An arginine on a helix, just before the chain turns into a loop, is the most distinctive residue of this site, offering both a positive charge and a long stalk to pack against. It belongs to an HTH arsR-type domain-containing protein from unclassified Candidatus Omnitrophota, and the binder is an antibody Fv. Every structure and outcome here is computed, with binding judged from models of the complex and never measured.

Target sequence: MTNQIYLIKTAFLKALAHPTRLQILEILCRGESSVGQFAQVLGVDQPTVSRHLGILKQGGVVAARQEGLSVLYKIQNEAMTEFLQKLTELLKRKLQVDQEILKGVEK

Starting heavy and light chains: VH: QVQLQQSGAELVKPGASVKLSCKASGYTSTNSYMHWVKQRPGQGLEWIGEIQLGAGLTNYNQIFEGKATLTVDKSSTTAYLQLSSLTSEDSAVYYCAREMPPLIVMAYWGQGTSVTVSS VL: DIVMTQSPSSLTVTAGEKVTMTCKSSQSLSWYFNRPHTLTWYQQIPGQPPKLLIYWKSTRYSGVPDRFTGSGSGTDFTLTISSVQAEDLAVYYCQNNYFLSWTFGVGTKLELK

Backbone model:
């Protein structure tokens, strides 16, 4: 029972762990979009975008809905938006530390 | 066709507070962000902060922390900028701006609200 | 935070001339992720709100004439107007949204003789 939670956490993190999927999520945190819109904005072909959205959907990270003839994607849970904001904050802190280390390396 | 309607010009005394509004009409999503930007006369643009129209999540430019407070009325899709402890440095035009998903850029701008702080 | 430095502060040119203005960021906008730049250009005509001109370094927004071209890499970015028109009289601002940190340059004012 307890070991399952770490497997579940790991599977969830793996669904997020791709540059294209992180870019998709950044966009979805700020509005709904379709496969065609993602393909245009990211410069990635539609089959590739659809595959990444499928991975995110299977991981419970995004949801799809029908709007007329189009399928629109959104973040499944608003808590994901806060999670991604905290990830960005951690990266800002890391970059600040890395810059201080680089400044400490004299010419 | 997103439209942003800002409240009218304000003439206020030093030390007072003022609350500016920006009503979004047209296409709106709950995870959309509204931005606020300050422009002093003859000067450039300063980002104040952003607020998510649905959940009210905020991020501020740190130089405006303590000066600016962003709030939202979800039912009317109206965002608010409150400025406290006004000084002459706060005399400016204040713009609201929205992103155009899937683009993360300020694509739609309000007409601006002039705030004048004078004795 | 990232500082955006624009130069020159103003330009005075004749209609039809080519104009180039620069924007420098204090940090590489692609440094950590090796990803496309998040640099944006806005045009502000006197008495009007800013208008989106170019996003993601080089992509023109809908309705922006072909004479406007954005380019650059690393920390150095340029906006070029190939043949300046009278309606291009404005202040031009660069902006970044790296890590959702929204920072404007101080602007370049374009004037016509």
């Amino acid at each position: 029972m307890t070991n399952q939670i770490y497997l579940i956490k790991t599977a969830f993190l793996k669904a997020l762990a791709h540059p294209t999927r992180l870019q998709i999520l950044e966009i979805l945190c700020r509005g709904e979009s379709s496969v065609g819109q993602f393909a245009q904005v990211l410069g990635v072909d539609q089959p590739t975008v659809s595959r990444h959205l499928g991975i995110l959907k299977q991981g419970g990270v995004v949801a799809a809905r029908q709007e007329g003839l189009s399928v629109l994607y959104k973040i499944q849970n608003e808590a994901m938006t806060e999670f991604l904001q905290k990830l960005t904050e951690l990266l800002k802190r890391k970059l600040q530390v890395d810059q201080e280390i680089l400044k400490g390396v004299e010419k | 066709q997103v439209q942003l309607q800002q409240s009218g010009a304000e003439l206020v005394k030093p030390g007072a507070s003022v609350k500016l509004s920006c009503k979004a009409s047209g296409y709106t999503s709950t995870n959309s962000y509204m931005h606020w930007v300050k422009q002093r006369p003859g000067q450039g643009l300063e980002w104040i902060g952003e607020i998510q129209l649905g959940a009210g999540l905020t991020n501020y430019n740190q130089i405006f922390e303590g000066k600016a407070t962003l709030t939202v009325d979800k039912s009317s899709t109206t965002a608010y900028l409150q400025l406290s402890s006004l000084t002459s440095e706060d005399s400016a035009v204040y713009y609201c701006a929205r992103e155009m998903p899937p683009l993360i850029v300020m694509a739609y701008w309000g007409q601006g609200t002039s705030v004048t702080v004078s004795s | 935070d990232i500082v955006m430095t624009q130069s020159p502060s103003s330009l005075t040119v004749t209609a039809g001339e080519k104009v180039t203005m620069t924007c420098k960021s204090s940090q590489s906008l692609s440094w950590y992720f090796n990803r496309p730049h998040t640099l944006t250009w806005y045009q502000q005509i006197p008495g009007q709100p800013p208008k989106l001109l170019i996003y993601w370094k080089s992509t023109r927004y809908s309705g922006v004439p072909d004479r406007f071209t954005g380019s650059g890499s690393g920390t150095d970015f340029t906006l070029t107007i190939s043949s300046v028109q009278a309606e291009d009289l404005a202040v031009y601002y660069c902006q970044n949204n790296y890590f959702l940190s929204w920072t404007f340059g101080v602007g370049t004012k374009l004037e016509l003789k």

Numbering runs sequentially along each chain, without an antibody scheme. Binder residues are labelled heavy or light, and unlabelled residues are the target's.

In the starting model, that arginine, Arg30, forms salt bridges with heavy Glu50 and Glu99, while heavy Tyr33, heavy Ile104 and light Leu100 pack around it. Heavy CDR-H2 reaches Glu78 and Glu82, and light Phe99 lies against Thr88, Leu91, Lys92 and Leu95. This design is the current lead at the outset.

With heavy p.Gln52Tyr, p.Leu57Tyr and p.Pro101Lys, the binder is predicted to hold the target less tightly. In the lead, heavy Gln52 grazes Cys29, Glu78 and Thr81, heavy Leu57 rests on Glu82, and heavy Pro101 rests on Gly31. The mutant has no reliable docked position, so its contacts cannot be read. Added bulk or a positive charge near Arg30 could be responsible, and all three mutations are dropped.

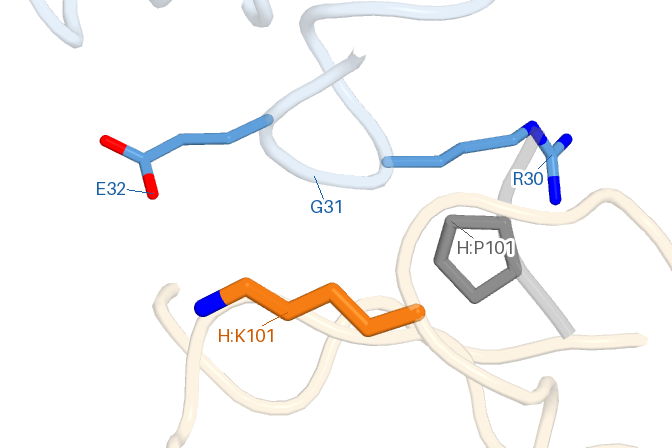
Heavy p.Pro101Lys beside Arg30, Gly31 and Glu32, with the old side chain gray, the new one orange and target residues blue. Each close-up shows one of several predicted models, with close polar atoms joined by dashes; a bond that most other predictions lack is treated as absent in the text.

Variant heavy p.Asn31Ser, modelled against the target, shows essentially no change in affinity. The shorter serine still packs on Cys29 but gives up the asparagine's hydrogen bond to the Leu28 backbone, and light Phe33 loses contact with Leu91. Neither lost contact seems to matter much. The lead stays as it is.

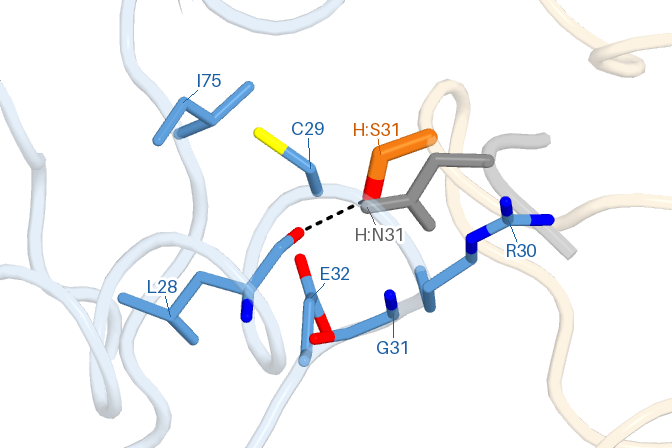
Heavy p.Asn31Ser near Leu28, Cys29, Arg30 and Gly31.

The predicted consequence of heavy p.Leu57Pro, heavy p.Pro102Leu and light p.Ser101Leu is weakened binding. Beforehand, heavy Leu57 packs on Glu82, heavy Pro102 packs on Gln37 and Val41, and light Ser101 only brushes Lys92. No dependable complex emerges afterward. Proline restricts the backbone, so adding one and removing another may reshape both heavy loops, though the effects cannot be separated. Nothing is kept.

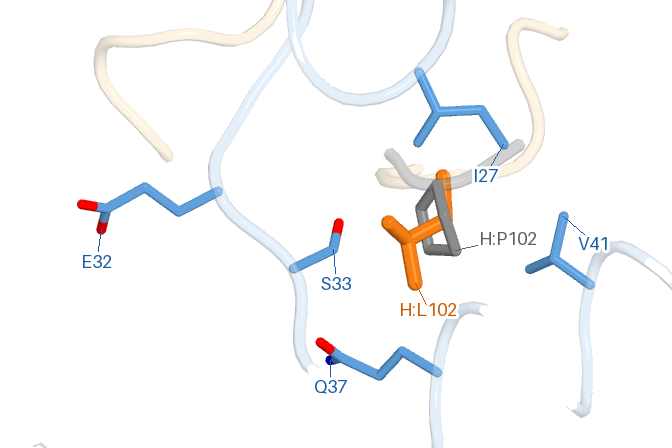
Heavy p.Pro102Leu near Ile27, Gln37 and Val41.

After heavy p.Pro101His and light p.Pro36Leu, the binder is expected to gain affinity over the current lead. Where the proline met only Gly31, heavy His101 packs on Ile27, Arg30 and Gly31 and hydrogen-bonds to Ser33 and the backbone of Arg30, Gly31 and Glu32. A polar ring plausibly suits this loop because it can satisfy exposed backbone groups. Light Leu36 packs on Gln23 and Ile27, where the proline had no stable partner. Light His37 also gains a hydrogen bond to Glu26, while light Phe33 leaves Leu91. The two mutations share the credit and enter the lead together.

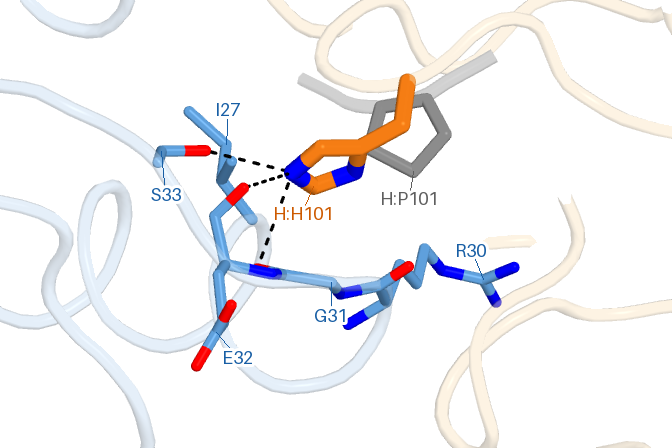
Heavy p.Pro101His with Ile27, Arg30, Gly31, Glu32 and Ser33.

Flagging light p.Phe33Asn: probably far looser than the current lead, by prediction. The phenylalanine merely skims Gln23, yet the asparagine mutant cannot be placed on the target with confidence. So faint a contact does not explain so large a loss, and the mutation is set aside.

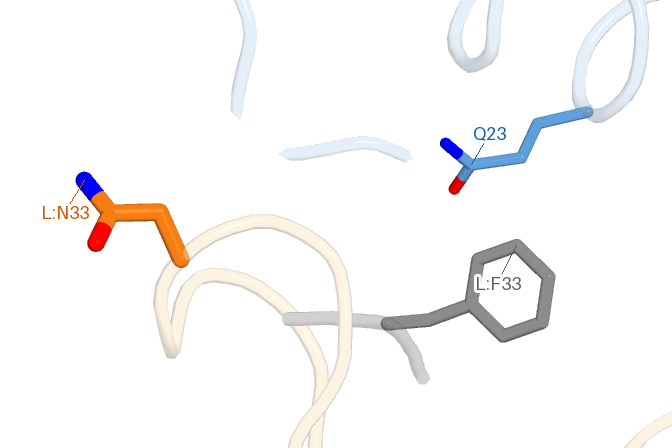
Light p.Phe33Asn near Gln23, with the mutant laid onto the earlier design's pose.

With heavy p.Gln52Leu, light p.Arg35Met and light p.Tyr98Leu, the modelled binder appears to bind much less tightly. In the lead, heavy Gln52 hydrogen-bonds to the Cys29 backbone, light Arg35 does the same at Gln40, and light Tyr98 just reaches Leu95. The mutant's placement is uncertain. Leucine and methionine side chains cannot replace those hydrogen bonds, which may account for part of the loss. The lead is unchanged.

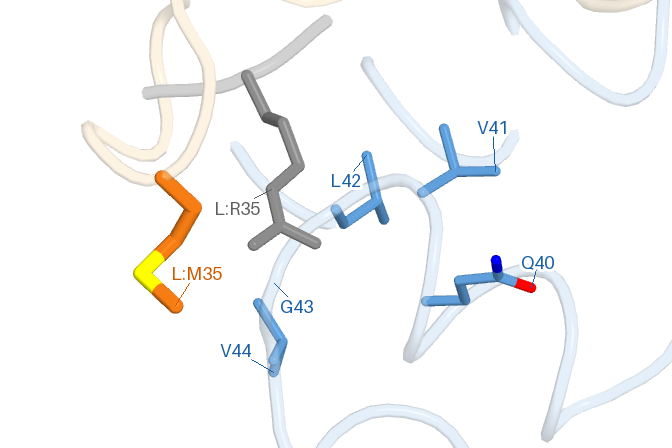
Light p.Arg35Met near Gln40, Val41, Leu42 and Gly43, with the mutant laid onto the earlier design's pose.

Variant heavy p.Tyr33Trp, assessed against the target, gives a predicted gain in affinity. Like the tyrosine, the tryptophan packs on Arg30, but it adds a hydrogen bond to the Cys29 backbone. The indole offers a broad face for the arginine and an NH donor, apparently well placed for the carbonyl next door. This gain belongs to a single mutation, which joins the lead.

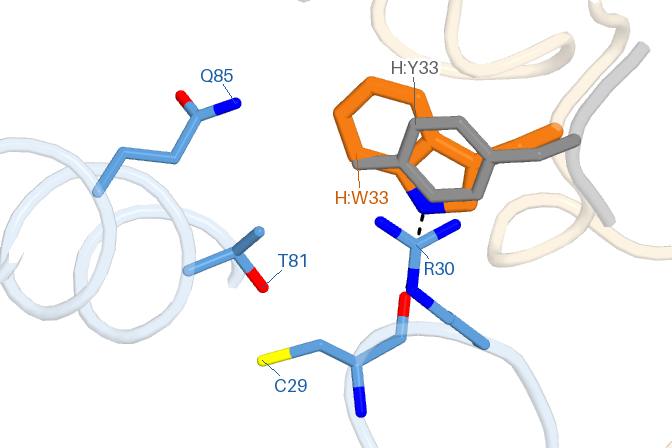
Heavy p.Tyr33Trp with Cys29, Arg30, Thr81 and Gln85.

The computed consequence of heavy p.Glu99Ser and light p.Phe33Tyr is greatly weakened binding. Heavy Glu99 packs on Arg30 and forms a salt bridge with it, whereas the serine holds nothing consistently. Light Tyr33 finds Pro19, where the phenylalanine had no regular contact. New hydrogen bonds to Gln85 appear, but heavy Ile104 leaves Arg30, and light Phe99 loses its packing on Thr88 and its hydrogen bond to Lys92. Removing a countercharge from the enclosed arginine is the likeliest cause, although it is not tested alone. Both mutations are dropped.

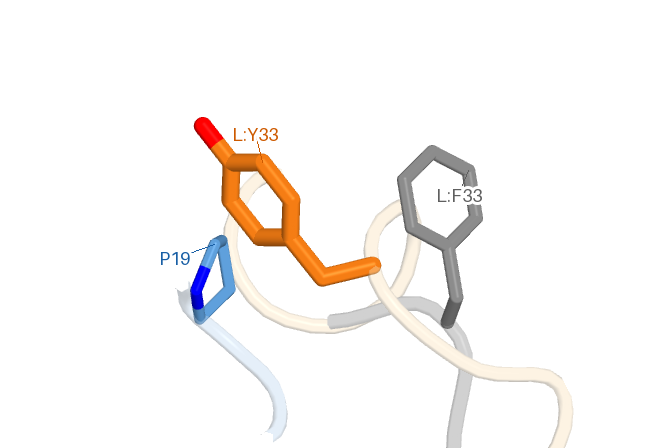
Light p.Phe33Tyr beside Pro19.

After heavy p.Leu57His, the binder is expected to lose affinity relative to the current lead. The leucine packs on Thr81 and Glu82, and the histidine keeps neither contact. Some packing is gained elsewhere, at Ile27, Gln23 and Thr88, but Arg30 loses its packing against heavy Glu99 and its backbone hydrogen bond to heavy His101. The position seems to favor a nonpolar group lying against the carbon portions of these polar residues. Heavy Leu57 stays.

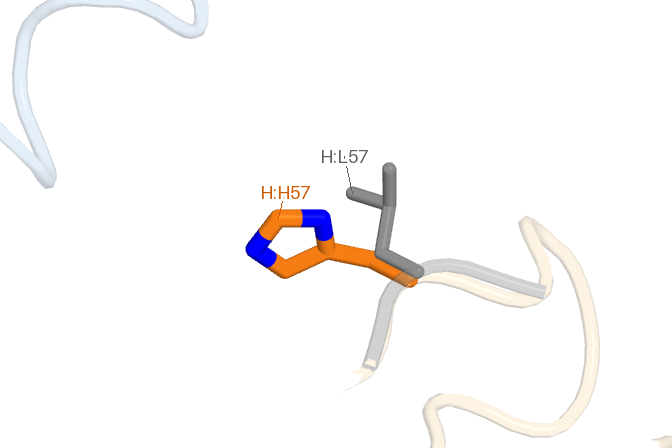
Heavy p.Leu57His, with the old binder laid onto the new pose and no target residue close enough to draw.

Flagging light p.His37Ala: the prediction is probably looser than the current lead. The histidine packs on Glu26 and hydrogen-bonds to it, while alanine is too short to reach and has no side-chain donor. Light Phe99 also loses its hold on Lys92. The histidine appears to be a useful anchor and is retained.

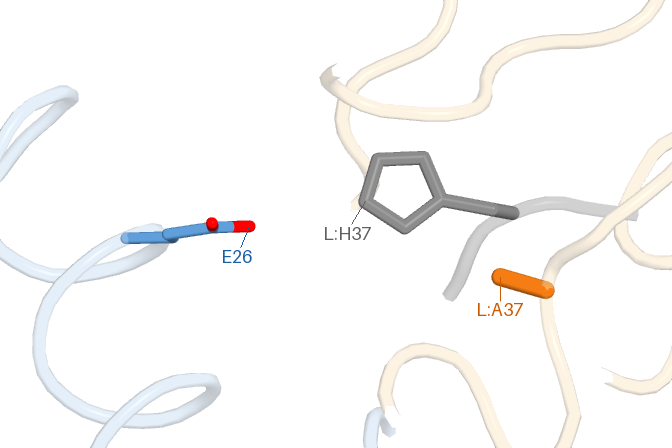
Light p.His37Ala beside Glu26.

With heavy p.Trp33Tyr, heavy p.His101Lys and light p.Lys57Thr, the binder is predicted to bind far less tightly. The changes remove the tryptophan that bonds to Cys29 and the histidine that grips the stretch from Arg30 to Ser33, while light Lys57 has no lasting contact to lose. No trustworthy complex results. A flexible, charged lysine probably substitutes poorly for the ring, but both mutants carrying it have other changes too. The lead stands.

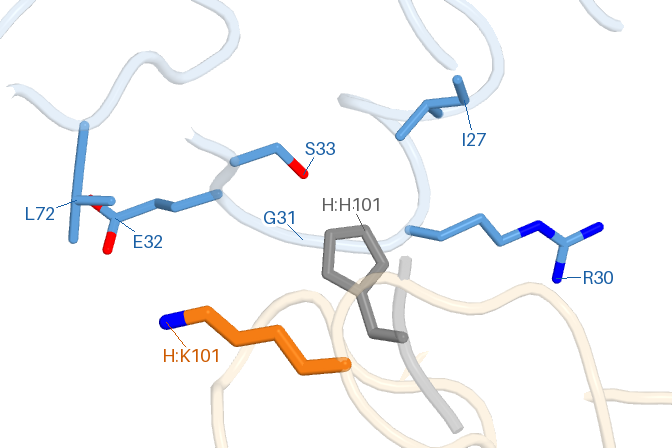
Heavy p.His101Lys with Ile27, Arg30, Gly31, Glu32 and Ser33.

Variant heavy p.Leu57Phe with heavy p.Ile104Phe, modelled against the target, leaves affinity about the same. Heavy Phe57 keeps Thr81 and Glu82 and adds Glu78, and heavy Phe104 keeps Glu26 and Arg30 and adds Ile27. Heavy Gln52 bonds to the Cys29 backbone and light Leu36 reaches Val41, but light Phe99 loses its hydrogen bond to Lys92. The larger nonpolar side chains seem tolerated together, though wider contact brings no net benefit. Neither is carried forward.

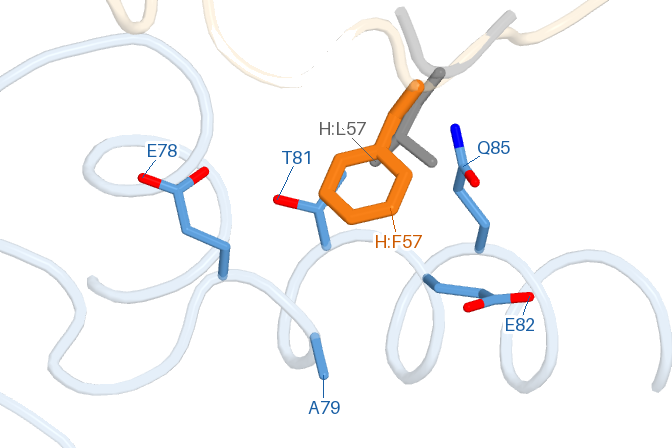
Heavy p.Leu57Phe with Glu78, Thr81, Glu82 and Gln85.

The predicted consequence of heavy p.Asn31Ser, p.Ala55Ser and p.Ile104Tyr is strengthened binding. Heavy Ser31 trades the asparagine's Leu28 backbone bond and Arg30 packing for faint contact from Leu28 to Gly31. Heavy Ser55 loses the alanine's slight touch on Glu78, and heavy Tyr104 packs on Arg30 but no longer on Glu26. These local contacts do not explain the gain. It may arise elsewhere, since heavy Gln52 bonds to the Cys29 backbone and heavy Leu57 reaches Gln85. All three mutations enter the lead.

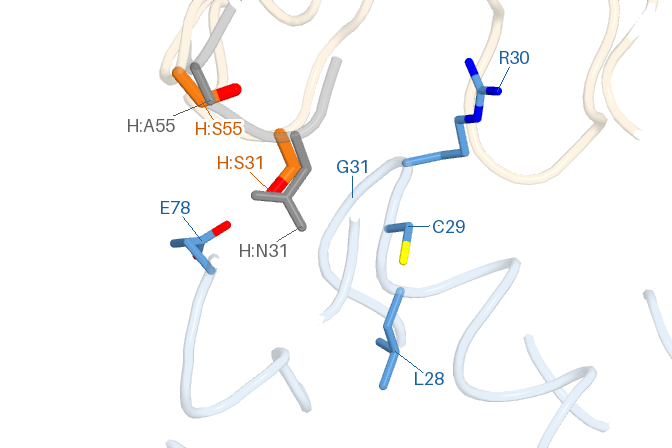
Heavy p.Asn31Ser and p.Ala55Ser with Leu28, Cys29, Arg30, Gly31 and Glu78.

After heavy p.Trp33Tyr and light p.Asn34Pro, the binder is expected to fall below the current lead in affinity. The tyrosine keeps Arg30 but loses the tryptophan's Cys29 backbone bond and Thr81 packing. The proline loses the asparagine's hydrogen bond to Gln23 and its packing on Leu42. Light Phe99 also loses its bond to Lys92, and new contacts at Arg30, Ile27 and Thr20 evidently do not compensate. The result fits the earlier preference for tryptophan, though the proline may contribute. Neither mutation is kept.

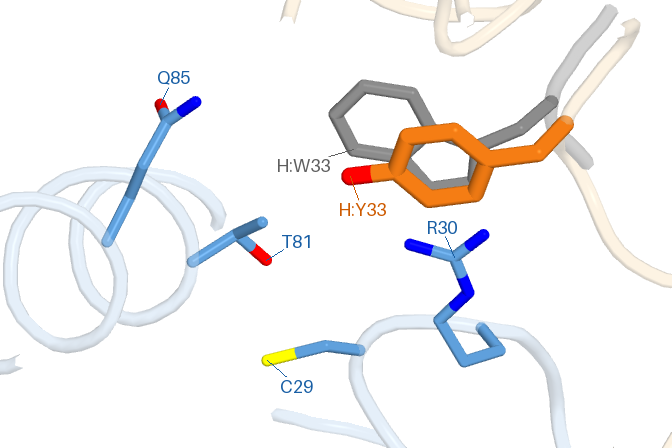
Heavy p.Trp33Tyr with Cys29, Arg30, Thr81 and Gln85.

Flagging heavy p.Gln52Arg, light p.Trp31Tyr and light p.Phe33Asn: probably tighter than the current lead, by prediction. Heavy Arg52 preserves the glutamine's Cys29 backbone bond, packs on Glu78 and Thr81, and forms a salt bridge with Glu78. Its length and charge make it a plausible source of the gain, although it is not isolated. Light position 31 makes no consistent contact either way, and light Asn33 grazes Val41, Leu42 and Gly43, where the phenylalanine had no stable partner. Heavy Tyr104 gains a hydrogen bond to Glu26, heavy Ser55 meets Glu78, and light Asp1 pairs with Lys92, while heavy Trp33 leaves Thr81. Light p.Phe33Asn fared very poorly alone in an earlier lead, so its effect seems to depend on context. All three are carried forward.

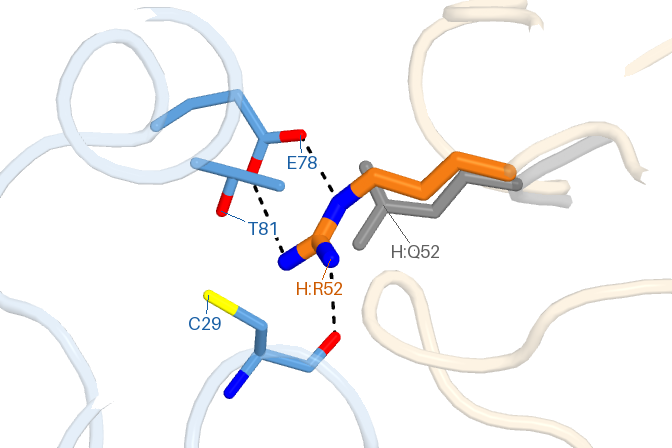
Heavy p.Gln52Arg with Cys29, Glu78 and Thr81.

With heavy p.Glu50Leu, heavy p.Ser55Lys and light p.Arg35Ala, the modelled binder appears to bind much less tightly. In the lead, heavy Glu50 forms a salt bridge with Arg30, heavy Ser55 packs on and hydrogen-bonds to Glu78, and light Arg35 bonds to the backbone of Gln40 and Val41. The mutant has no credible pose. Losing a countercharge for Arg30 is again a suspect, but any of the three could contribute, and all are dropped.

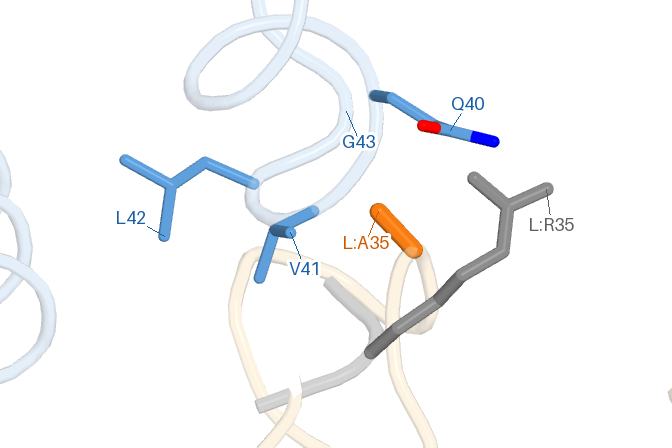
Light p.Arg35Ala near Gln40, Val41, Leu42 and Gly43, with the mutant laid onto the earlier design's pose.

The best design overall carries heavy p.Asn31Ser, p.Tyr33Trp, p.Gln52Arg, p.Ala55Ser, p.Pro101His and p.Ile104Tyr, with light p.Trp31Tyr, p.Phe33Asn and p.Pro36Leu. It is predicted to bind far better than the start, and its interface is modelled with confidence.

Final heavy and light chains: VH: QVQLQQSGAELVKPGASVKLSCKASGYTSTSSWMHWVKQRPGQGLEWIGEIRLGSGLTNYNQIFEGKATLTVDKSSTTAYLQLSSLTSEDSAVYYCAREMHPLYVMAYWGQGTSVTVSS VL: DIVMTQSPSSLTVTAGEKVTMTCKSSQSLSYYNNRLHTLTWYQQIPGQPPKLLIYWKSTRYSGVPDRFTGSGSGTDFTLTISSVQAEDLAVYYCQNNYFLSWTFGVGTKLELK

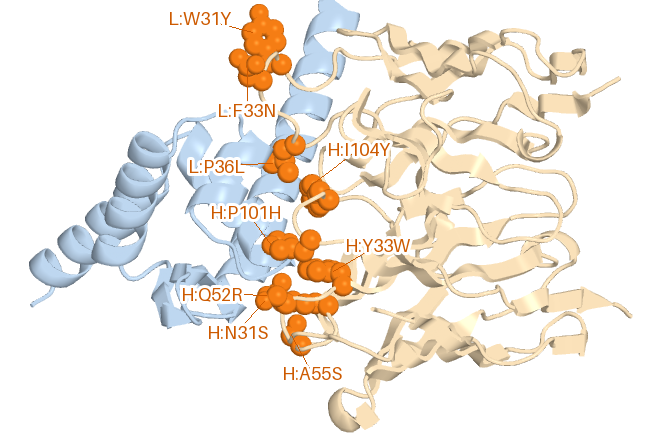
The whole final complex, with the target pale blue, the binder pale orange and side chains that differ from the start as orange spheres.

The predictions favor a binder that encloses Arg30 with acids at heavy 50 and 99 and aromatic rings at heavy 33 and 104. Tryptophan is preferred at heavy 33, where it also bonds to the Cys29 backbone. The loop from Gly31 to Ser33 suits a hydrogen-bonding ring, heavy His101, and Glu26 suits the donors light His37 and heavy Tyr104. On the helix bearing Glu78, the models favor a long positive side chain at heavy 52, a small hydroxyl at heavy 55 and a nonpolar group at heavy 57. Light Asn34, Arg35 and Leu36 hold the edge around Gln23 and Gln40 to Leu42, while light Phe99 covers Thr88 to Leu95.

The clearest things to avoid are histidine at heavy 57 and alanine at light 37, each predicted to weaken binding alone. Combined mutants also argue, less directly, against removing either acid beside Arg30, putting lysine at heavy 101, replacing light Arg35 with a nonpolar residue, or introducing proline at heavy 57 or light 34. Light position 33 needs checking in each new background, because its contacts are a poor guide to the predicted outcome.